Biochemist: The target is phosphoglycerate mutase from Clostridium: MNVGLIRHFKVDYRKSFFMTSKEFKNWEENYNISGVIRKDVELMGINWDKCYSSTLIRAITTAQHVYNDDIIQNDLIRETIIDPIFKSNLKLPYWFWAISGRIAWYFNHKSQQENKIITKEKAEKFVDLLLNEARKEGTENILIFTHGFFMYSLQKELKKRSFTGKLIYSPKNGILYLYKK

The starting nanobody, numbered sequentially along its chain, is: QVQLQESGGGLVQAGGSLRLSCAASGRRVRRYTMGWFRQAPGKEREFVAAIFARVTATYDADSVKGRFAISRDNAKNTVYLQMNSLKPEDTAVYYCAAEEWGDHIFRPESYEYWGQGTQVTVSS

Computed backbone of the complex, before any changes:
């Protein structure tokens, strides 16, 4: 059984380097409605039997570019939501909001609507879905379009379920990462 | 090459409903991201709704969310725009469009193929 993970194409959007907490949250809104910068994707000559995509536009547009048959959308593989850790009119670097938000996510801080526990449950439920599909339909090769941060949780779950493959902390856009069982 | 022809426009009173059809020929609609755009007099074409290629996902502009619904009938090679709870500000020429790549679904410039348009007029 092969599971291929692809991070959506690079989004065609420029962000400010410094932001208030409100601007950081509004940045996400503009990012979600932006187009993508397509590129060629190497699929390793594998015949992909099924394709799943996150329901976020940037993932759907990437998937329809790469996969030529029906695509199944799924909310479980959306990007992990990030919230500013506090409200402030101070303009702080984008990396401050991003890093502090992911630290808060790790510690299940109340500032985050999606915490580490929720993210792990999403990954568990989605891999259960994949394994049930393989058992019932004999599906061998599944292609998945998802997001940079969520992909790490999905990789960990696949490896926990005896798939072989590398843990990639910073996946490149439009690159196939293969997991085999 | 896909060729697109809209129909179903007309005059309707506020609060009423219309269903627009976009019949395609030459190619299958499922292979394209299909969009509806509208243009009021003196304004630029604006995005209304889209349905993605090979997936059931749709996206509606905020101004029509909850009132309009795009759908696709692959057997009839036709895309529909169901318009409910119509308002005078919905008055425009409505265009069906198709694009193969889906890179920028909100931009009229990204769509390669266009219909001739159908007039929708909503009286108060």
């Amino acid at each position: 059984m092969n599971v291929g993970l692809i991070r959506h194409f690079k989004v065609d959007y420029r962000k400010s380097f410094f932001m208030t907490s409100k601007e950081f949250k509004n940045w996400e809104e503009n990012y979600n409605i932006s187009g993508v910068i397509r590129k060629d994707v190497e699929l390793m000559g594998i015949n992909w039997d099924k394709c799943y995509s996150s329901t976020l536009i940037r993932a759907i547009t990437t998937a329809q570019h790469v996969y030529n048959d029906d695509i199944i959308q799924n909310d479980l593989i959306r990007e992990t939501i990030i919230d500013p850790i506090f409200k402030s009119n101070l303009k702080l670097p984008y990396w401050f909001w991003a890093i502090s938000g992911r630290i808060a996510w790790y510690f299940n801080h109340k500032s985050q609507q999606e915490n580490k526990i929720i993210t792990k449950e999403k990954a568990e439920k989605f891999v259960d879905l994949l394994l049930n599909e393989a058992r019932k339909e004999g599906t061998e090769n599944i292609l998945i379009f998802t997001h940079g941060f969520f992909m790490y949780s999905l990789q960990k779950e696949l490896k926990k379920r005896s798939f072989t493959g590398k843990l990639i902390y910073s996946p490149k856009n439009g690159i196939l990462y293969l997991y085999k069982k | 090459q896909v060729q697109l022809q809209e129909s179903g426009g007309g005059l309707v009173q506020a609060g009423g409903s219309l269903r627009l059809s976009c019949a395609a020929s030459g190619r299958r609609v499922r292979r394209y991201t299909m969009g509806w755009f509208r243009q009021a007099p003196g304004k630029e074409r604006e995005f209304v709704a889209a349905i993605f290629a090979r997936v059931t996902a749709t996206y509606d502009a905020d101004s029509v969310k909850g009132r309009f619904a795009i759908s696709r009938d692959n057997a009839k090679n036709t895309v529909y725009l169901q318009m409910n709870s119509l308002k005078p500000e919905d008055t425009a020429v409505y265009y069906c469009a198709a694009e193969e790549w889906g890179d920028h679904i909100f931009r009229p410039e990204s769509y390669e193929y266009w219909g001739q348009g159908t007039q929708v007029t909503v009286s108060s």

Structural biologist: Every structure and effect on binding here is computed, a model's judgment of the interface rather than a measurement.

Biochemist: How does a nanobody with A53N and R54H compare with the starting design?

Structural biologist: In CDR2, the A53 backbone hydrogen-bonds to target Q64. Binder R54 bonds to the target backbone at Q64 and Y67, lies against N68 and D69, and pairs backbones with I71. The variant is predicted to bind far worse. No reliable pose emerges, so I can only infer that the pair disturbs this network.

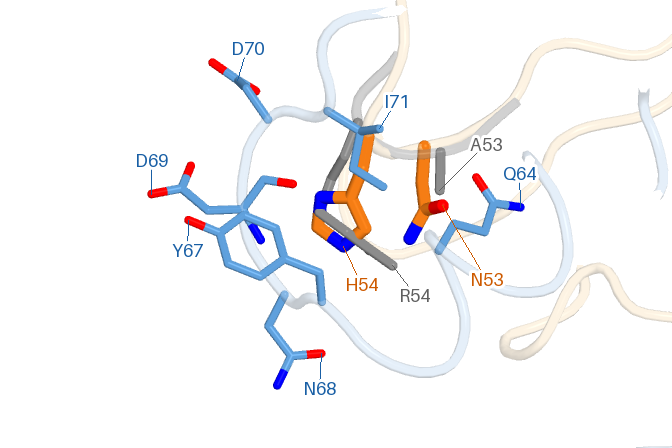
Binder mutations R54H and A53N by target Q64 and Y67 through I71, with old side chains gray, new ones orange and target residues blue. The close-ups each come from a single predicted structure, whose polar contacts are dashed; the text goes by what most predictions agree on, which may be fewer bonds.

Biochemist: Are W101E and D103E in CDR3 predicted to strengthen binding?

Structural biologist: Binder W101 rests against target R38 and H65, while D103 pairs backbones with target V36 and forms a salt bridge to R38. No, predicted binding weakens. Both glutamates form salt bridges to R38, but the H65 packing and V36 bond disappear. Extra charge pairing apparently cannot make up for a poorer fit.

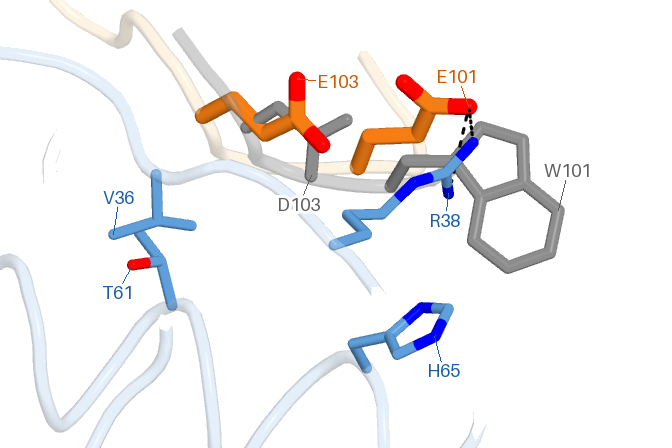
Binder mutations W101E and D103E near target V36, R38, T61 and H65.

Biochemist: Briefly, what should I expect from F52L with T56I?

Structural biologist: In CDR2, F52 covers target helix residues I57, I60, T61 and Q64, and T56 grazes target Q73. Essentially no change in binding is expected. Leucine retains I60 and Q64, which may be packing enough, and a backbone hydrogen bond to Q73 passes from binder A57 to I56.

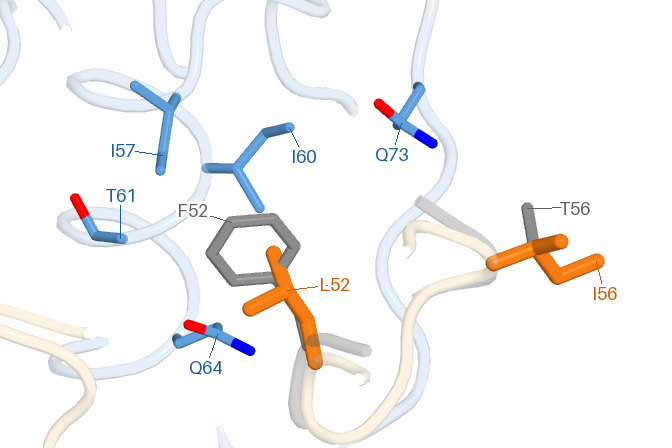
Binder mutations F52L and T56I with target I57, I60, T61, Q64 and Q73.

Biochemist: Is F52R with H104R a neutral change?

Structural biologist: Binder F52 covers that helix, and H104 in CDR3 hydrogen-bonds to target D12 and touches G35. No, it is predicted to be detrimental. R104 forms a salt bridge to D12, and R52 hydrogen-bonds to target T61 and Q64 but leaves I57. A charge may suit this partly hydrophobic patch poorly, though neither mutation is isolated.

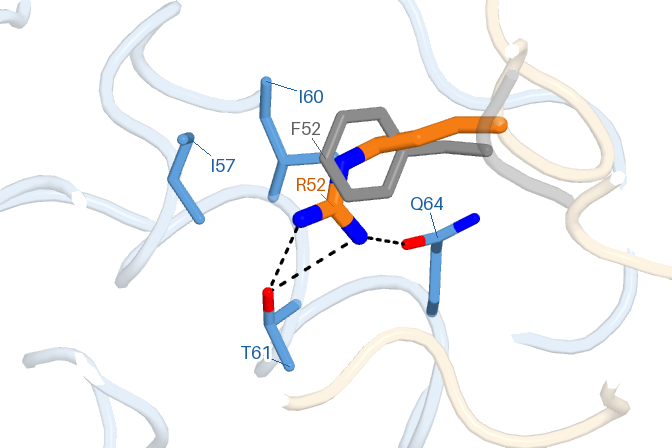
Binder mutation F52R against target I57, I60, T61 and Q64.

Biochemist: Is the variant with T33A and R54S worth pursuing?

Structural biologist: T33 in CDR1 hydrogen-bonds to target Q64, and binder R54 grips the target backbone there and just beyond. No, modelled binding is worse. Alanine makes no lasting contact, and serine merely rests against Q64. The lost hydrogen bonds probably outweigh a new one from the binder's G102 backbone to target T61.

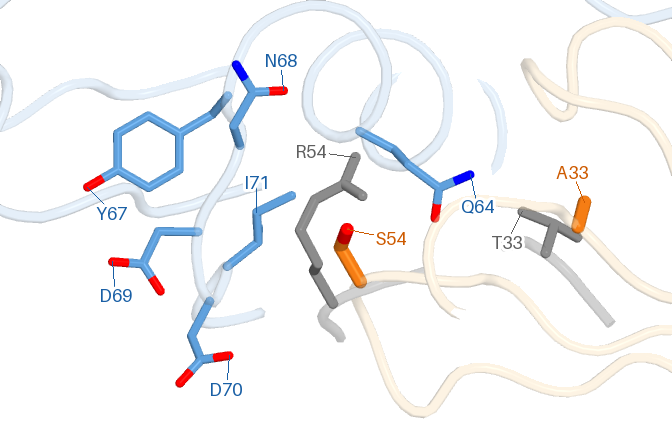
Binder mutations R54S and T33A beside target Q64 and Y67 through I71.

Biochemist: Evaluate W101Y with D103R against the current lead.

Structural biologist: That is still the starting design, whose W101 touches target R38 and H65 and whose D103 holds target V36 and R38. The variant probably underperforms it. Tyrosine keeps only R38, and R103 just brushes target G35, V36 and R38. Placing one arginine beside another plausibly causes repulsion.

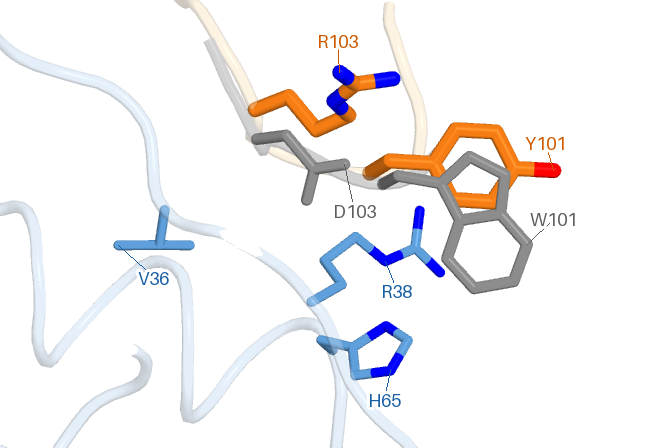
Binder mutations W101Y and D103R near target V36, R38 and H65.

Biochemist: Is W101Y predicted to give stronger binding when paired with R54L?

Structural biologist: Binder W101 lies on target R38 and H65, and the R54 side chain bonds to the target backbone at Q64 and Y67. No, binding is computed to weaken. Tyrosine keeps both partners. Leucine preserves contact with target N68, D69 and I71, but its side chain cannot donate hydrogen bonds, which is the likely cost.

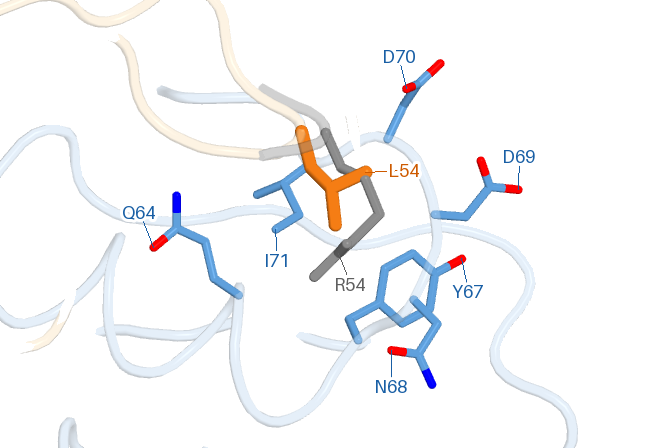
Binder mutation R54L beside target Q64 and Y67 through I71.

Biochemist: What is the expected effect of R54N with D103Y?

Structural biologist: These replace the arginine bonded to target Q64 and Y67 and the aspartate paired with target R38. They are expected to diminish binding greatly. There is no dependable pose to inspect, but asparagine may be too short to stand in for arginine, and tyrosine may crowd CDR3.

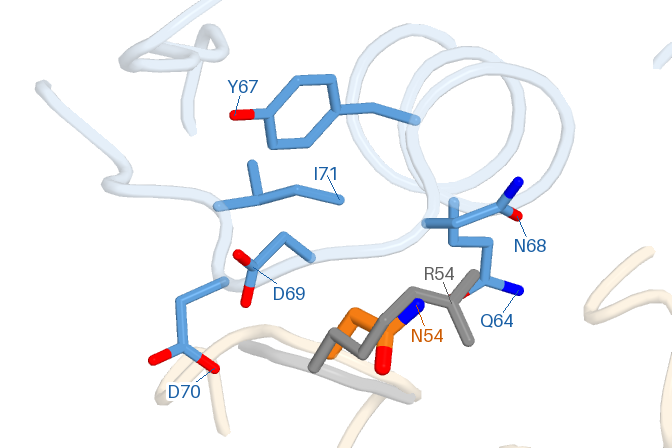
Binder mutation R54N with target Q64 and Y67 through I71.

Biochemist: Are G102H and F106P neutral together?

Structural biologist: In CDR3, G102 skims target T61 and Q64, while F106 sits on target I33 and I57. No, they are predicted to be strongly detrimental. The nanobody cannot be placed with confidence. Histidine might not fit where glycine does, or proline might distort the loop.

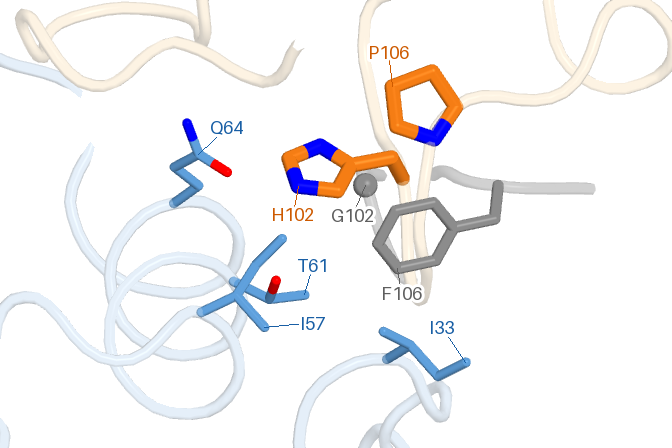
Binder mutations G102H and F106P near target I33, I57, T61 and Q64.

Biochemist: Is T33D with F52I worth following up?

Structural biologist: Binder T33 and F52 both meet target Q64, with F52 also covering I57, I60 and T61. No, predicted binding is far worse, with no trustworthy pose. Burying a charge or setting a beta-branched side chain against the helix could each be responsible.

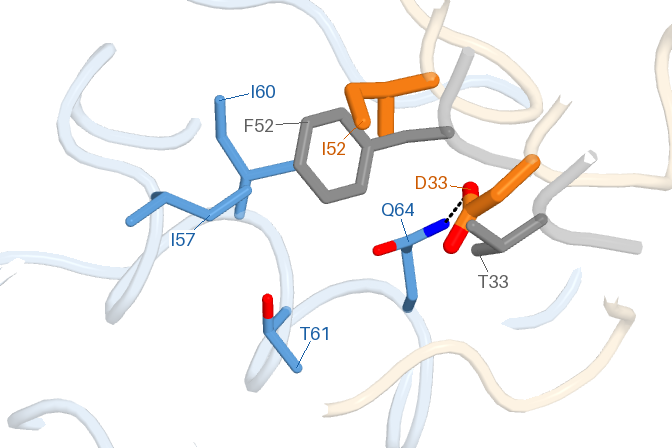
Binder mutations F52I and T33D against target I57, I60, T61 and Q64.

Biochemist: How does R54V with W101Y compare with the current lead?

Structural biologist: Binder R54 bonds to the target backbone at Q64, Y67 and I71, and W101 meets target R38 and H65. The variant is predicted to fall far short of the lead, and its placement is uncertain. Valine lacks arginine's reach and hydrogen-bond donors. It also fares worse than leucine with the same W101Y partner, so its branching may strain CDR2.

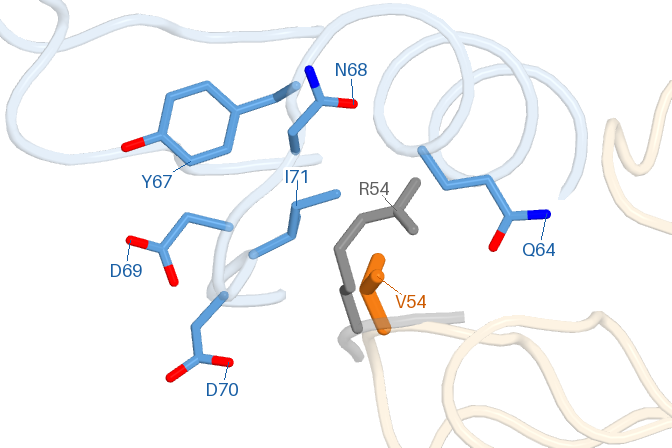
Binder mutation R54V beside target Q64 and Y67 through I71.

Biochemist: Are F52W and H104L expected to strengthen binding?

Structural biologist: Binder F52 lies along target I57, I60, T61 and Q64, and binder H104 contacts target D12 and G35. No, predicted binding roughly matches the current lead. Tryptophan covers the same helix residues, so there seems to be room for a larger ring, and leucine keeps G35. The hydrogen bond to D12 goes, as does the one from binder A53 to target Q64, suggesting that neither is essential.

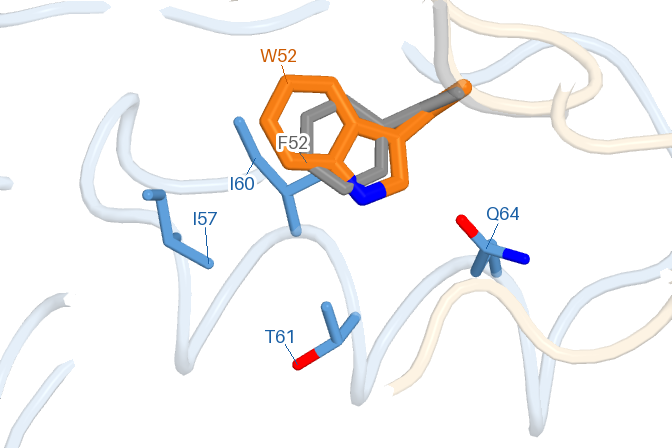
Binder mutation F52W against target I57, I60, T61 and Q64.

Biochemist: What should I expect from G102A with F106G?

Structural biologist: Binder G102 grazes target T61 and Q64, and F106 covers target I33 and I57. Binding is expected to stay about the same. Alanine makes only glancing contact, glycine makes none that lasts, and binder W101 leaves target R38. Binder Y59 and H104 now reach I33, which may compensate.

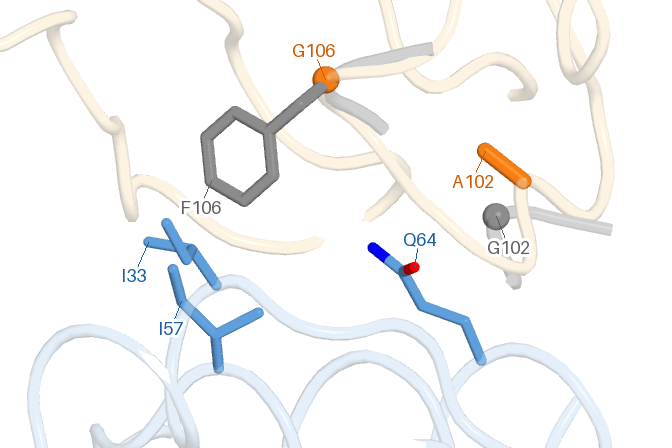
Binder mutations F106G and G102A near target I33, I57 and Q64.

Biochemist: Is R30L with R107K neutral?

Structural biologist: R30 in CDR1 forms salt bridges with target D69 and D70, whereas R107 in CDR3 hardly reaches target D12. No, it is modelled as detrimental. Lysine stays just as peripheral, and leucine has no stable contact, so the lost charge pairing is the likelier cause.

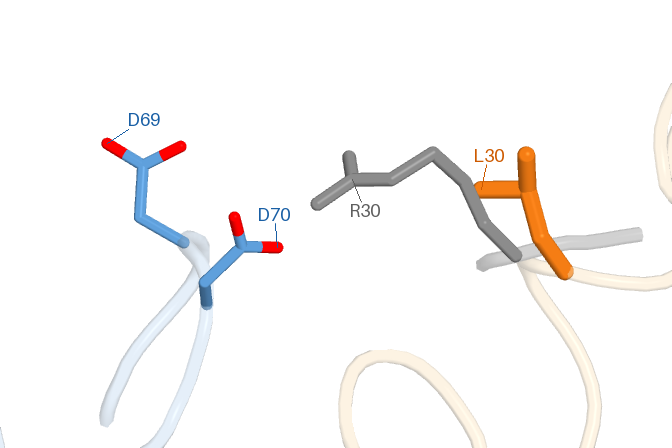
Binder mutation R30L beside target D69 and D70.

Biochemist: Is V55K with D103M worth pursuing?

Structural biologist: V55 in CDR2 nestles against target I71 and Q73, and binder D103 holds target V36 and R38. No, it is predicted to bind worse. Lysine reaches target Q64, Y67 and N68, while methionine keeps the V36 bond and meets F9, R38, T61 and H65. However, the nanobody shifts, and its T33 and A53 lose their bonds to Q64, which may outweigh the gains.

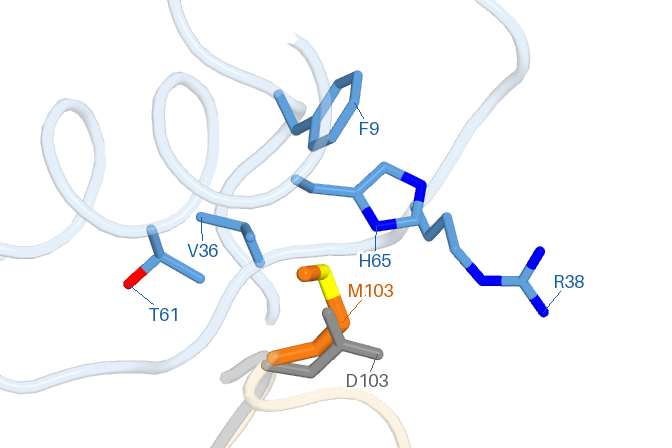
Binder mutation D103M among target F9, V36, R38, T61 and H65.

Biochemist: Evaluate T56Q with D103G against the current lead.

Structural biologist: Binder T56 skims target Q73, and D103 bonds to target V36 and R38. This variant probably outperforms the starting design and becomes the current lead. The Q56 backbone takes over the Q73 bond from binder A57, while glycine gives up both aspartate interactions. The contacts don't explain the gain, though glycine may let CDR3 settle more comfortably.

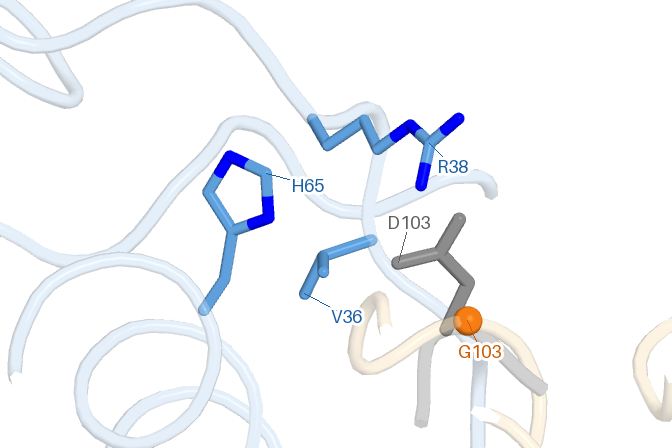
Binder mutation D103G near target V36, R38 and H65.

Biochemist: On that background, are R28T and W101Y predicted to strengthen binding?

Structural biologist: R28 in CDR1 has no lasting target contact, and binder W101 lies against target R38 and H65. Yes, predicted binding improves, and both mutations join the current lead. T28 also stays clear of the target, while Y101 hydrogen-bonds through its backbone to R38 and H65. CDR3 may be better seated, but I cannot credit either mutation alone.

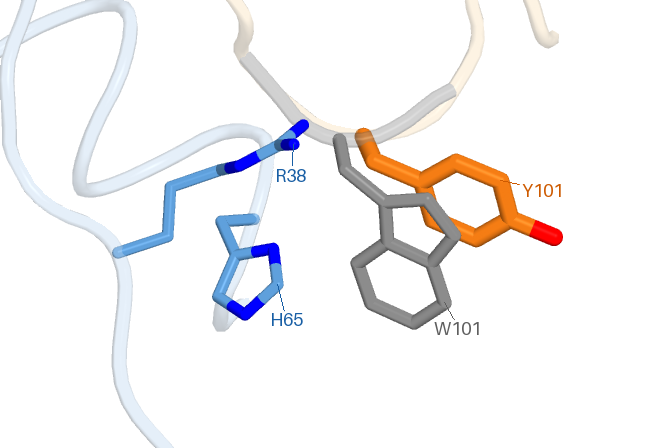
Binder mutation W101Y beside target R38 and H65.

Biochemist: Is adding Q56D and Y101W expected to affect binding?

Structural biologist: Both binder positions bond through their backbones, Q56 to target Q73 and Y101 to target R38 and H65. The pair is expected to enhance binding and is carried forward. Those bonds persist, and binder R30 loses its salt bridge to target D69, so the contacts offer no clear reason.

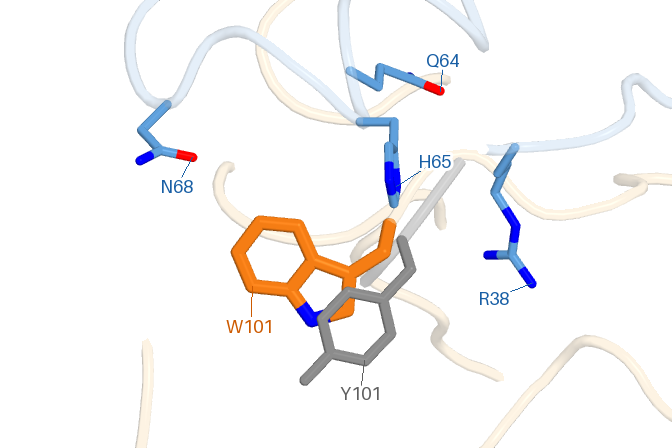
Binder mutation Y101W with target R38, Q64, H65 and N68.

Biochemist: Which design is best overall?

Structural biologist: That last variant, predicted to bind far better than the start, with a confidently modelled interface. It carries R28T, T56D and D103G, with W101 restored: QVQLQESGGGLVQAGGSLRLSCAASGRTVRRYTMGWFRQAPGKEREFVAAIFARVDATYDADSVKGRFAISRDNAKNTVYLQMNSLKPEDTAVYYCAAEEWGGHIFRPESYEYWGQGTQVTVSS

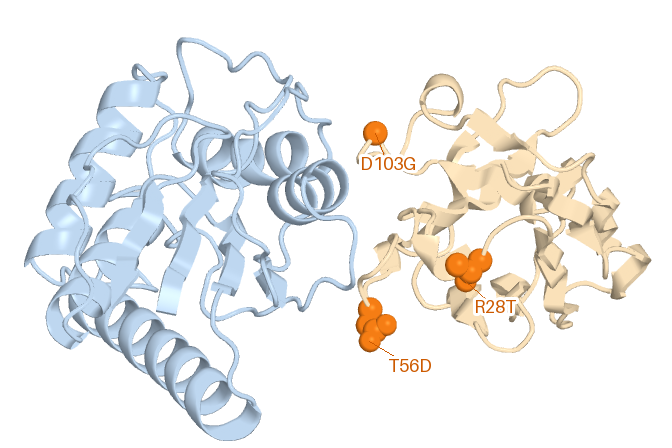
The whole final complex, with the target pale blue, the binder pale orange and side chains that differ from the start as orange spheres.

Biochemist: What does this target want from a binder?

Structural biologist: The predictions favor a grip on the target helix around Q64 and the loop after it. On the binder, that means arginine at 54 to bond to the target backbone, arginine at 30 facing the acidic loop, threonine at 33 for Q64, and valine at 55 against target I71 and Q73. Position 52 suits a hydrophobic side chain such as phenylalanine, tryptophan or leucine, while aspartate at 56 bonds through its backbone.

In CDR3, they favor an aromatic at 101, a small residue at 102 and glycine at 103, while H104 and F106 appear replaceable. The mutations come in pairs, so individual preferences remain inferences. Still, the predictions argue against replacing R54 or R30, putting charge at 33, 52 or 55, adding bulk at 102 or 103, and placing proline at 106.